Researcher: The target is a HopJ type III effector protein from Reinekea marina, or possibly one domain of it, and the binder is a 63-residue minibinder.

Target sequence: MALRICHLKTERPLPIIYFHWFSGKCRASLTIFIEIYKIMTLKELLAVLHTNPESLVFSQVLEAIDSDFEFTPSAFTNGKVHSQASENQGSCKVFAFANQAGLSQAHTLKLFAEHYTEVLENVNGTSHQNIRAFMKSGWKGISFEKKNVLVKK

Starting binder: LLDMIRRTREEIRMYMDMHERSTDGRERRRIQRIIERLVARLMRLLVMRQARREMQRNNPNNV

The two are predicted to dock like this:
């Protein structure tokens, strides 16, 4: 008996995976499949942050935080940038996590992954105002309206 | 979503291990069907995960 995963026709195609579970070849394929789609832990995130931060992807960072914390959207201030609870909540989540974890300004910026790289490549640009404001003001410019933005699960 | 993916992956690993250790044909077929349903569930969850990632990438105000 065989399981089959059809290729999804999208602009971002998923891999085609064939599961013949009950032959010896299919056990290895299923093991690889479930390992490929694991969710990065906070421990793994922090390890990568110190050893190879350029490999981080922002979606992975958010997923690692969401796996261990319950997030409550909050208005927050970041230097001269003021955000409501309806906006910039990816930034809010990263700042709340990094504050709770005691991360430096430099390590916190690396959590923004490809977005931080974009800012560094476009120093005179206007994109990602929260990253740019944090580069200028650091932790002194950060405050949250709510006290329990991230609560450990 | 993410908790559901993690739990589903762990359930698949558990049933794969049970299937490997089982010698009863009826039990092995039952476990196989459970694994098939869990894999289908995981595939649906991964579609949702990819859609969530696409929304995050395409929303620069989220940063």
């Amino acid at each position: 008996m065989a399981l089959r995963i059809c290729h999804l026709k999208t602009e971002r195609p998923l891999p085609i995976i064939y599961f013949h579970w009950f032959s010896g070849k299919c056990r290895a394929s299923l093991t690889i499949f479930i390992e490929i789609y694991k969710i990065m832990t906070l421990k793994e995130l922090l390890a990568v942050l110190h050893t190879n931060p350029e490999s981080l992807v922002f979606s992975q960072v958010l997923e690692a935080i969401d796996s261990d914390f319950e997030f409550t959207p909050s208005a927050f201030t970041n230097g001269k940038v003021h955000s409501q609870a309806s906006e910039n909540q990816g930034s809010c989540k990263v700042f709340a996590f990094a504050n709770q974890a005691g991360l430096s300004q430099a390590h916190t910026l690396k959590l923004f992954a490809e977005h931080y790289t974009e800012v560094l490549e476009n120093v005179n640009g206007t994109s990602h105002q929260n990253i740019r404001a944090f580069m200028k003001s650091g932790w002194k410019g950060i405050s949250f309206e709510k006290k329990n933005v991230l609560v450990k699960k | 979503l993410l908790d559901m993916i993690r739990r589903t992956r762990e359930e698949i690993r558990m049933y794969m291990d049970m299937h490997e250790r089982s010698t009863d044909g009826r039990e092995r077929r039952r476990i196989q069907r459970i694994i098939e349903r869990l894999v289908a569930r995981l595939m649906r969850l991964l579609v949702m995960r990819q859609a969530r990632r696409e929304m995050q990438r395409n929303n620069p105000n989220n940063v």

What is the site like?

Modeller: It is largely helical. One stretch of the target offers hydrophobic Leu30, Phe33, Ile34 and Tyr37 among charged Arg27, Glu35 and Lys38. The site also includes acidic Glu63 and Asp66, and an aromatic cluster of Phe58, Phe112, His115 and His128. The binder has two helices and a C-terminal tail. All structures and effects on binding here are computed, based on a prediction model's assessment of the interface, rather than measured.

Researcher: With the starting binder as the parent sequence, what do V47I, R49E, N62L and V63L do together?

Modeller: They are expected to hurt, and no reliable pose emerges. In the parent, binder Arg49 forms a salt bridge with target Glu63, which a glutamate might repel instead. Binder Asn62 and Val63 also contact the target, so the cause is uncertain.

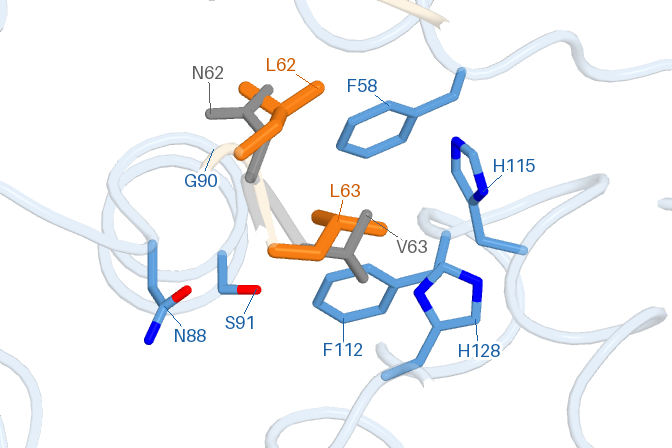
V63L and N62L near target Phe58, Gly90 and Phe112, with old side chains gray, new ones orange and target residues blue. These views use one predicted model apiece and draw its polar contacts as dashes; the text counts only contacts that most of the models share.

Researcher: What about R9Y, I35E, Q50R and R53L?

Modeller: This mutant is also expected to hurt, and its placement is unclear. It removes the salt bridges from binder Arg9 to target Glu35 and from binder Arg53 to target Glu63. It also puts a charge where binder Ile35 lay against target Trp21.

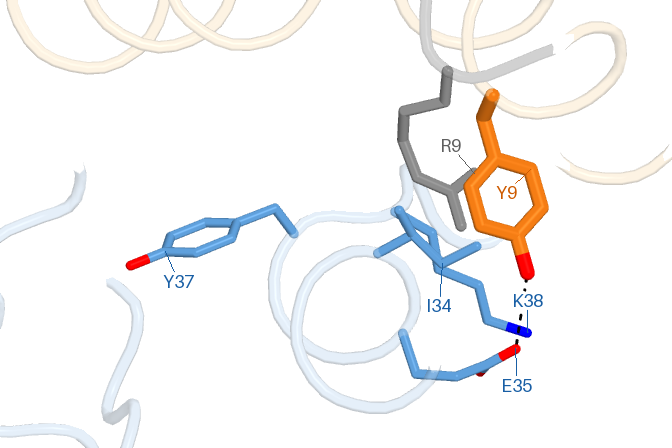
R9Y with target Ile34, Glu35, Tyr37 and Lys38.

Researcher: And R13Y, H19K, E36V and R49Y?

Modeller: They are expected to hurt, leaving no dependable pose. Tyrosines cannot replace the charge pairing of binder Arg13 and Arg49 with target Glu35 and Glu63, which may contribute.

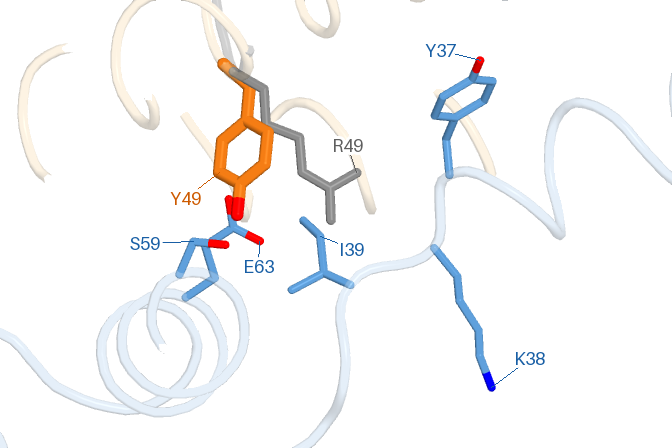
R49Y overlaid on the parent's pose, near target Tyr37, Lys38 and Glu63.

Researcher: How does a mutant with L2Q, E20K, V39W and Q56M fare?

Modeller: It is expected to hurt badly, with no convincing arrangement on the target. Binder Leu2, which rested on target Ile39 and Glu63, turns polar, while Val39, which touched target Leu3, becomes much bulkier. Either could matter.

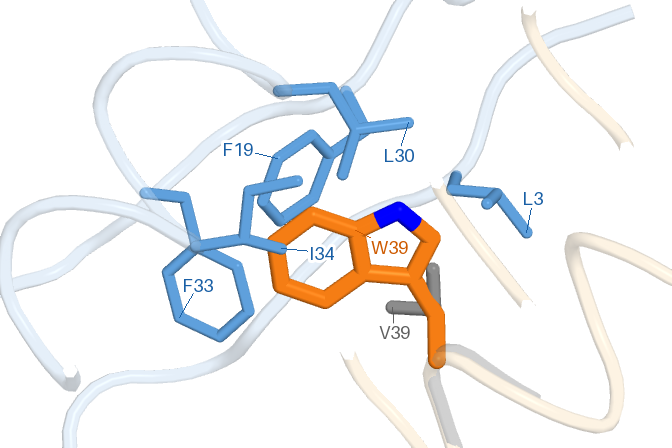
V39W overlaid on the parent's pose, near target Leu3, Phe19 and Leu30.

Researcher: What happens with E20T, R49Q, R57D and V63T?

Modeller: The set is expected to hurt, and the pose is unresolved. Binder position 49 loses its charge again. Threonine also brings a hydroxyl to where binder Val63 sat in the target's aromatic cluster, and burying it may be costly.

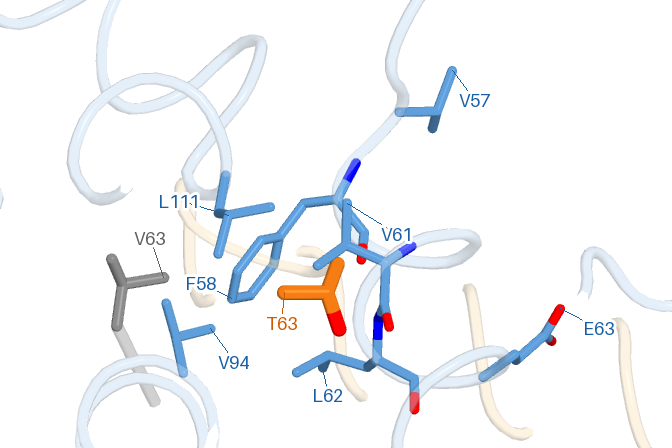
V63T overlaid on the parent's pose, near target Phe58, Leu62 and Val94.

Researcher: And L2V alone?

Modeller: It is expected to hurt. Leucine in the binder's first helix reached target Ile39 and Glu63. Valine gives no trustworthy pose, so the contacts cannot say why. The starting binder remains the parent sequence.

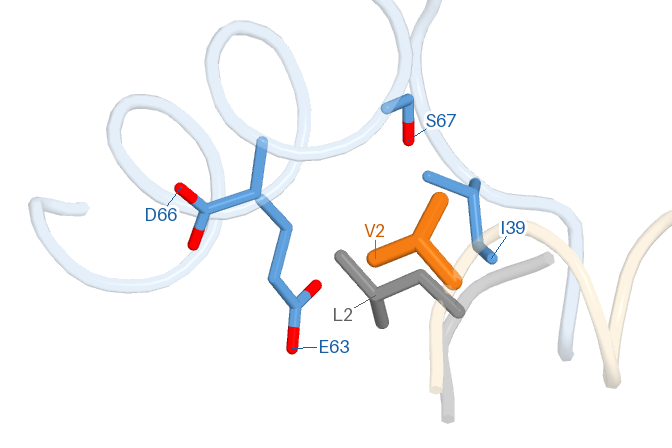
L2V overlaid on the parent's pose, near target Ile39, Glu63 and Asp66.

Researcher: What do M43Q and V63L do?

Modeller: The pair is expected to help and becomes the parent sequence. At the binder's tip, Leu63 keeps valine's packing against target Phe58, Phe112, His115 and His128, but loses Ile131 and a backbone hydrogen bond to Ser91. Binder Gln43, like the methionine, only grazes target Phe33. Leucine may fill the cluster better, but neither mutation is isolated.

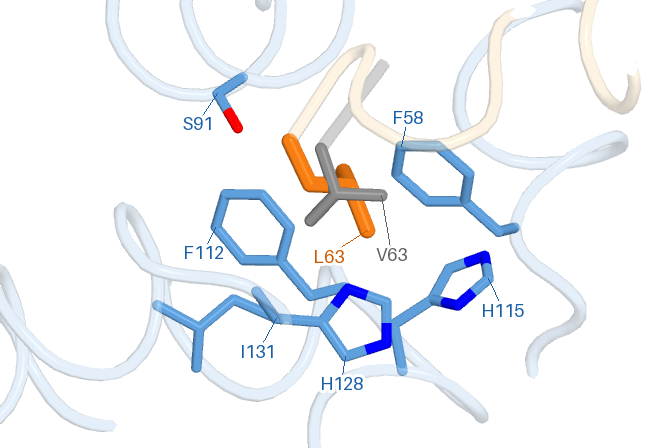
V63L among target Phe58, Phe112, His115 and His128.

Researcher: What about R9Y by itself?

Modeller: In this parent it is expected to hurt greatly, with no credible pose. Binder Arg9 lay along target Ile34, Tyr37 and Lys38, hydrogen-bonding to the Ile34 backbone and pairing with Glu35. This parent may depend on those polar links.

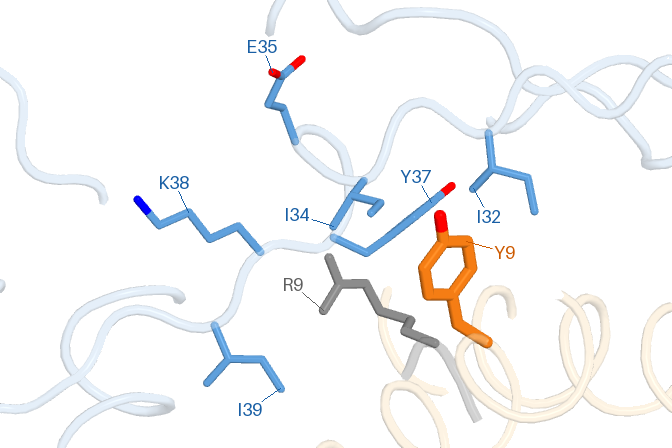
R9Y with target Ile34, Glu35 and Lys38.

Researcher: And L46M?

Modeller: Little change is expected, so the parent stays. Binder Leu46 touched target Phe33 and Tyr37, and methionine keeps only Tyr37. Binder Val39 picks up Phe33, perhaps compensating.

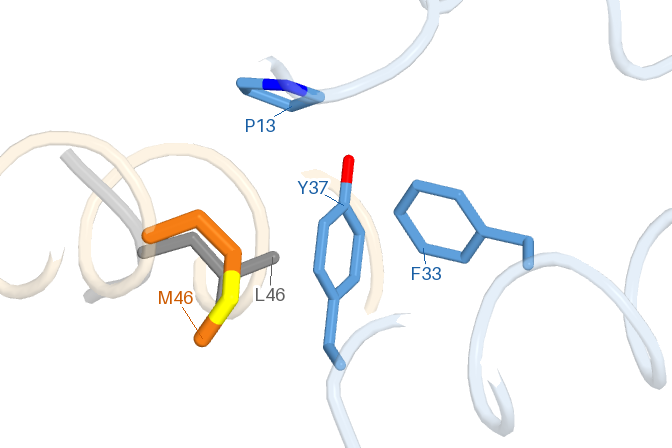
L46M beside target Phe33 and Tyr37.

Researcher: What does L42Y do?

Modeller: It is expected to help a great deal, and is carried forward. Leu42, on the binder's second helix, only brushed target Phe33 and Ile34. Tyrosine packs against both and against Tyr37, and hydrogen-bonds to the Ile34 backbone. A larger ring with a polar tip seems to suit this hydrophobic patch and its accessible backbone.

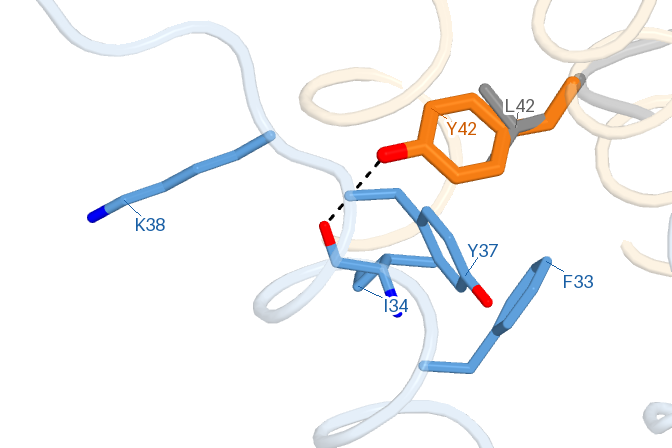
L42Y with target Phe33, Ile34, Tyr37 and Lys38.

Researcher: How about R9Y with M16P?

Modeller: Together they are expected to hurt severely, and the binder cannot be placed with confidence. Binder Arg9 loses its salt bridge, and Met16 had rested on target Arg27 and Leu30. Proline lacks a backbone NH and may disrupt the first helix, though its share is unknown.

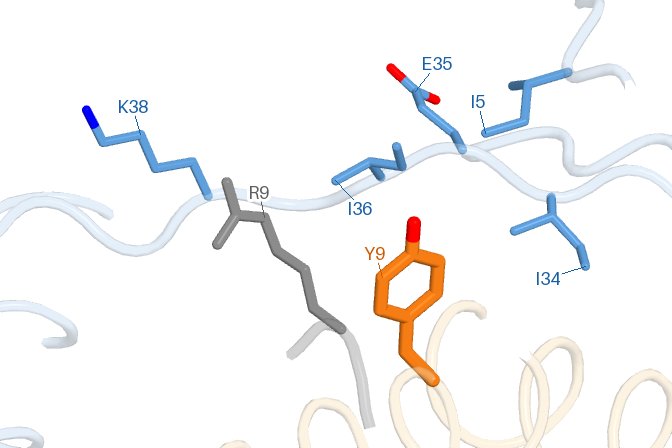
R9Y near target Ile34, Glu35 and Lys38.

Researcher: And L2V, R9Y, H19Q and E20D?

Modeller: This combination is expected to help and is the new parent sequence. Binder Tyr9 lies along target Ile34, Glu35 and Lys38 and hydrogen-bonds to Glu35, without arginine's positive charge beside Lys38. Binder Val2 adds target Ile39 and Ser67 to leucine's contacts. Binder Gln19 and Asp20 preserve a hydrogen bond and a salt bridge to target Arg27. L2V and R9Y were each unfavorable alone in earlier parents, so context apparently matters, and no single mutation earns the credit.

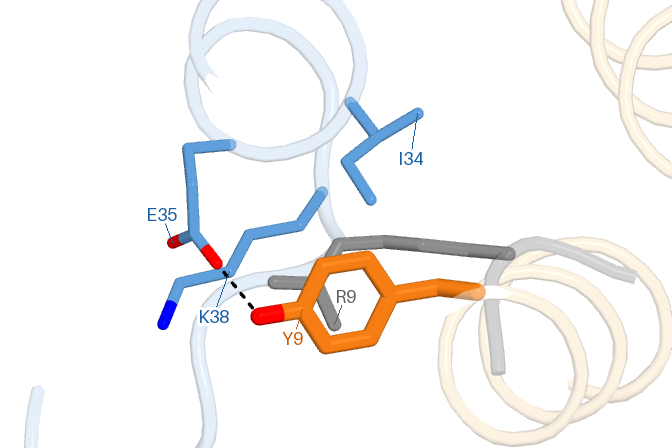
R9Y alongside target Ile34, Glu35 and Lys38.

Researcher: What about R6Q, Y9E, V39I and R49I?

Modeller: The mutant is expected to hurt considerably. Binder Gln6 loses the hydrogen bond to target Ser67. Binder Glu9 retains only target Ile34 and may be repelled by Glu35. Binder Ile49 still touches target Glu63, but has neither the salt bridge nor the bond to the Tyr37 backbone. Binder Ile39 keeps valine's contacts, so the polar losses are likelier causes.

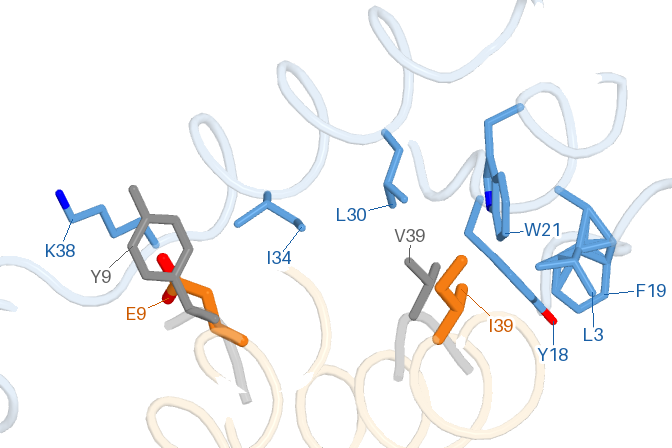
V39I and Y9E with target Phe19, Leu30, Ile34 and Lys38.

Researcher: And Y9S?

Modeller: That is expected to hurt. Serine scarcely reaches target Ile34, and gives up tyrosine's contacts with Glu35 and Lys38. It is probably too short to span this surface.

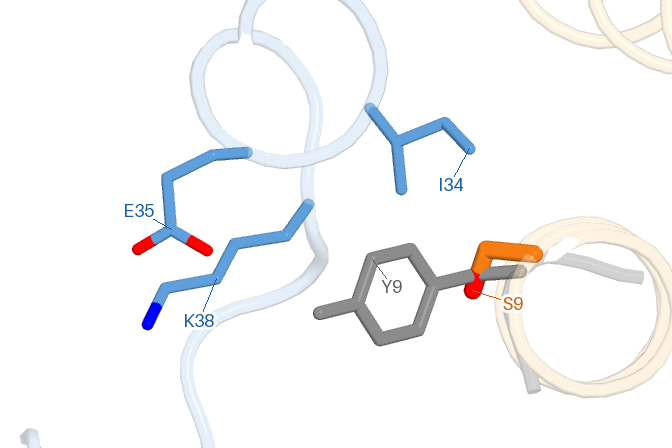
Y9S near target Ile34, Glu35 and Lys38.

Researcher: What if Y42L and L63V restore the starting residues?

Modeller: They are expected to hurt sharply. Binder Leu42 holds only target Phe33, losing Ile34, Tyr37 and tyrosine's hydrogen bonds to the backbone. Binder Val63 stays in the aromatic cluster and regains target Ile131. Given what L42Y did alone, position 42 is the likelier cause.

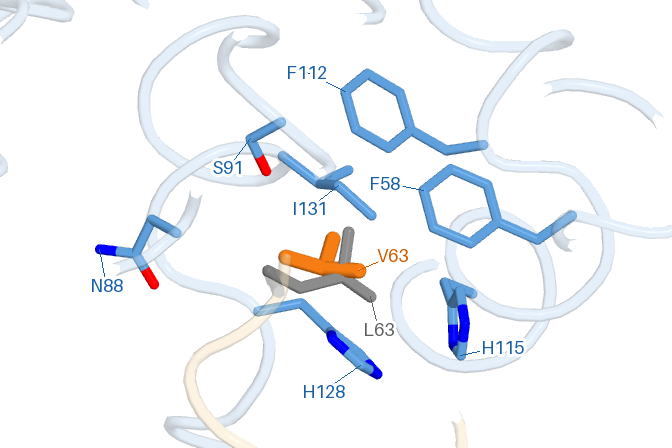
L63V among target Phe58, Phe112, His115 and Ile131.

Researcher: How do A40Q and A51R fare?

Modeller: No real difference is expected, and neither is kept. These second-helix positions make no lasting contact with the target before or after.

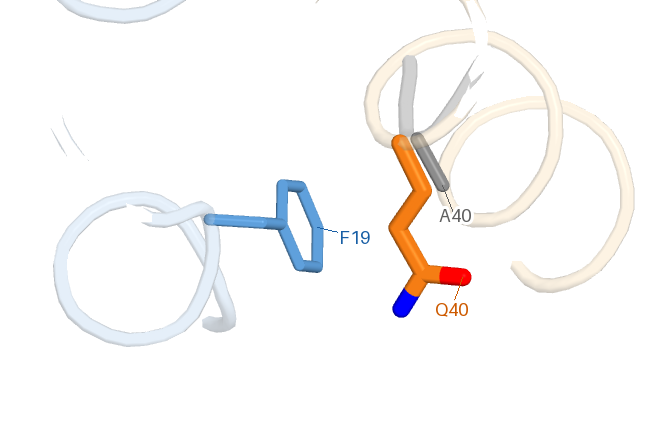
A40Q with target Phe19.

Researcher: And R29M with Q50E?

Modeller: Predicted binding is about the same, so the parent stands. Binder position 29 stays off the interface, while position 50 trades target Arg12 for Leu14 without forming a salt bridge.

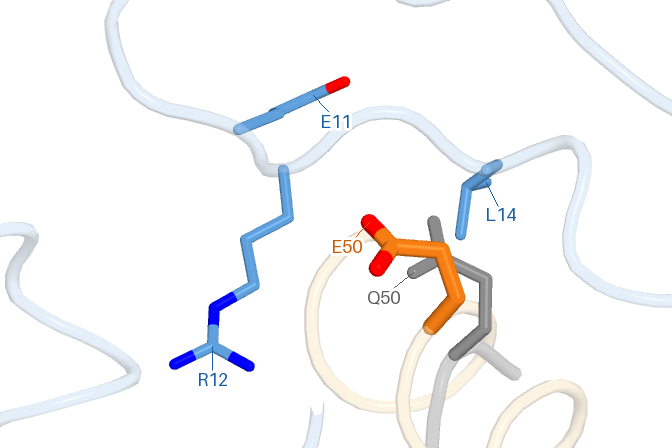
Q50E near target Glu11, Arg12 and Leu14.

Researcher: What about E10D?

Modeller: It is expected neither to help nor to hurt, and is not adopted. Neither acid at this first-helix position steadily touches the target.

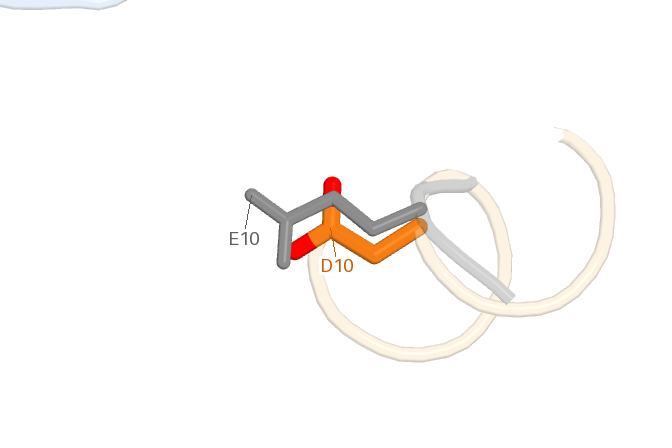
E10D, with no target residue close enough to draw.

Researcher: Which design is best overall?

Modeller: The one carrying L2V, R9Y, H19Q, E20D, L42Y, M43Q and V63L. It is predicted to bind far better than the start, with a confidently modelled interface.

Final binder: LVDMIRRTYEEIRMYMDMQDRSTDGRERRRIQRIIERLVARYQRLLVMRQARREMQRNNPNNL

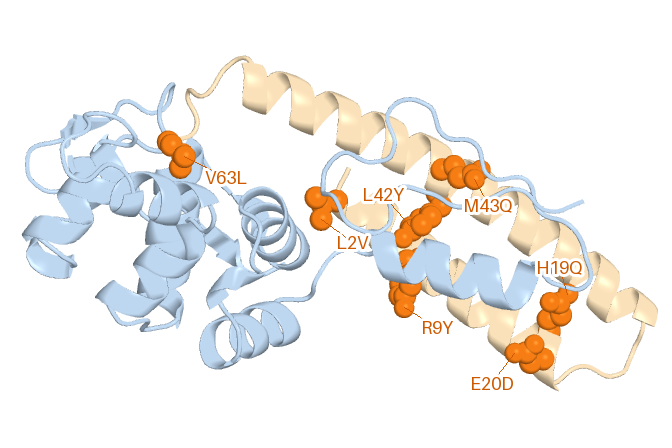
The final complex, with the target pale blue, the binder pale orange and side chains that differ from the start as orange spheres.

Researcher: So what does this target want from a binder?

Modeller: Most clearly, the predictions favor tyrosine at binder position 42, covering target Phe33, Ile34 and Tyr37 and bonding to the backbone. Binder position 46 takes leucine or methionine beside it, and a hydrophobic residue at 63 occupies the aromatic cluster. Position 9 seems to need a long side chain that can bond to target Glu35: arginine in the earlier parents, tyrosine only alongside the accompanying mutations.

Around that core, the favored design keeps binder Arg13 against target Glu35, Arg49 and Arg53 against target Glu63, and Gln19 and Asp20 against target Arg27. The predictions argue against shrinking position 42 or 9. From combined mutations only, they also argue against an acid at 9, replacing Arg49, or putting proline in the first helix. The changes at binder positions 10, 29, 40 and 51, away from the interface, offer no predicted gain.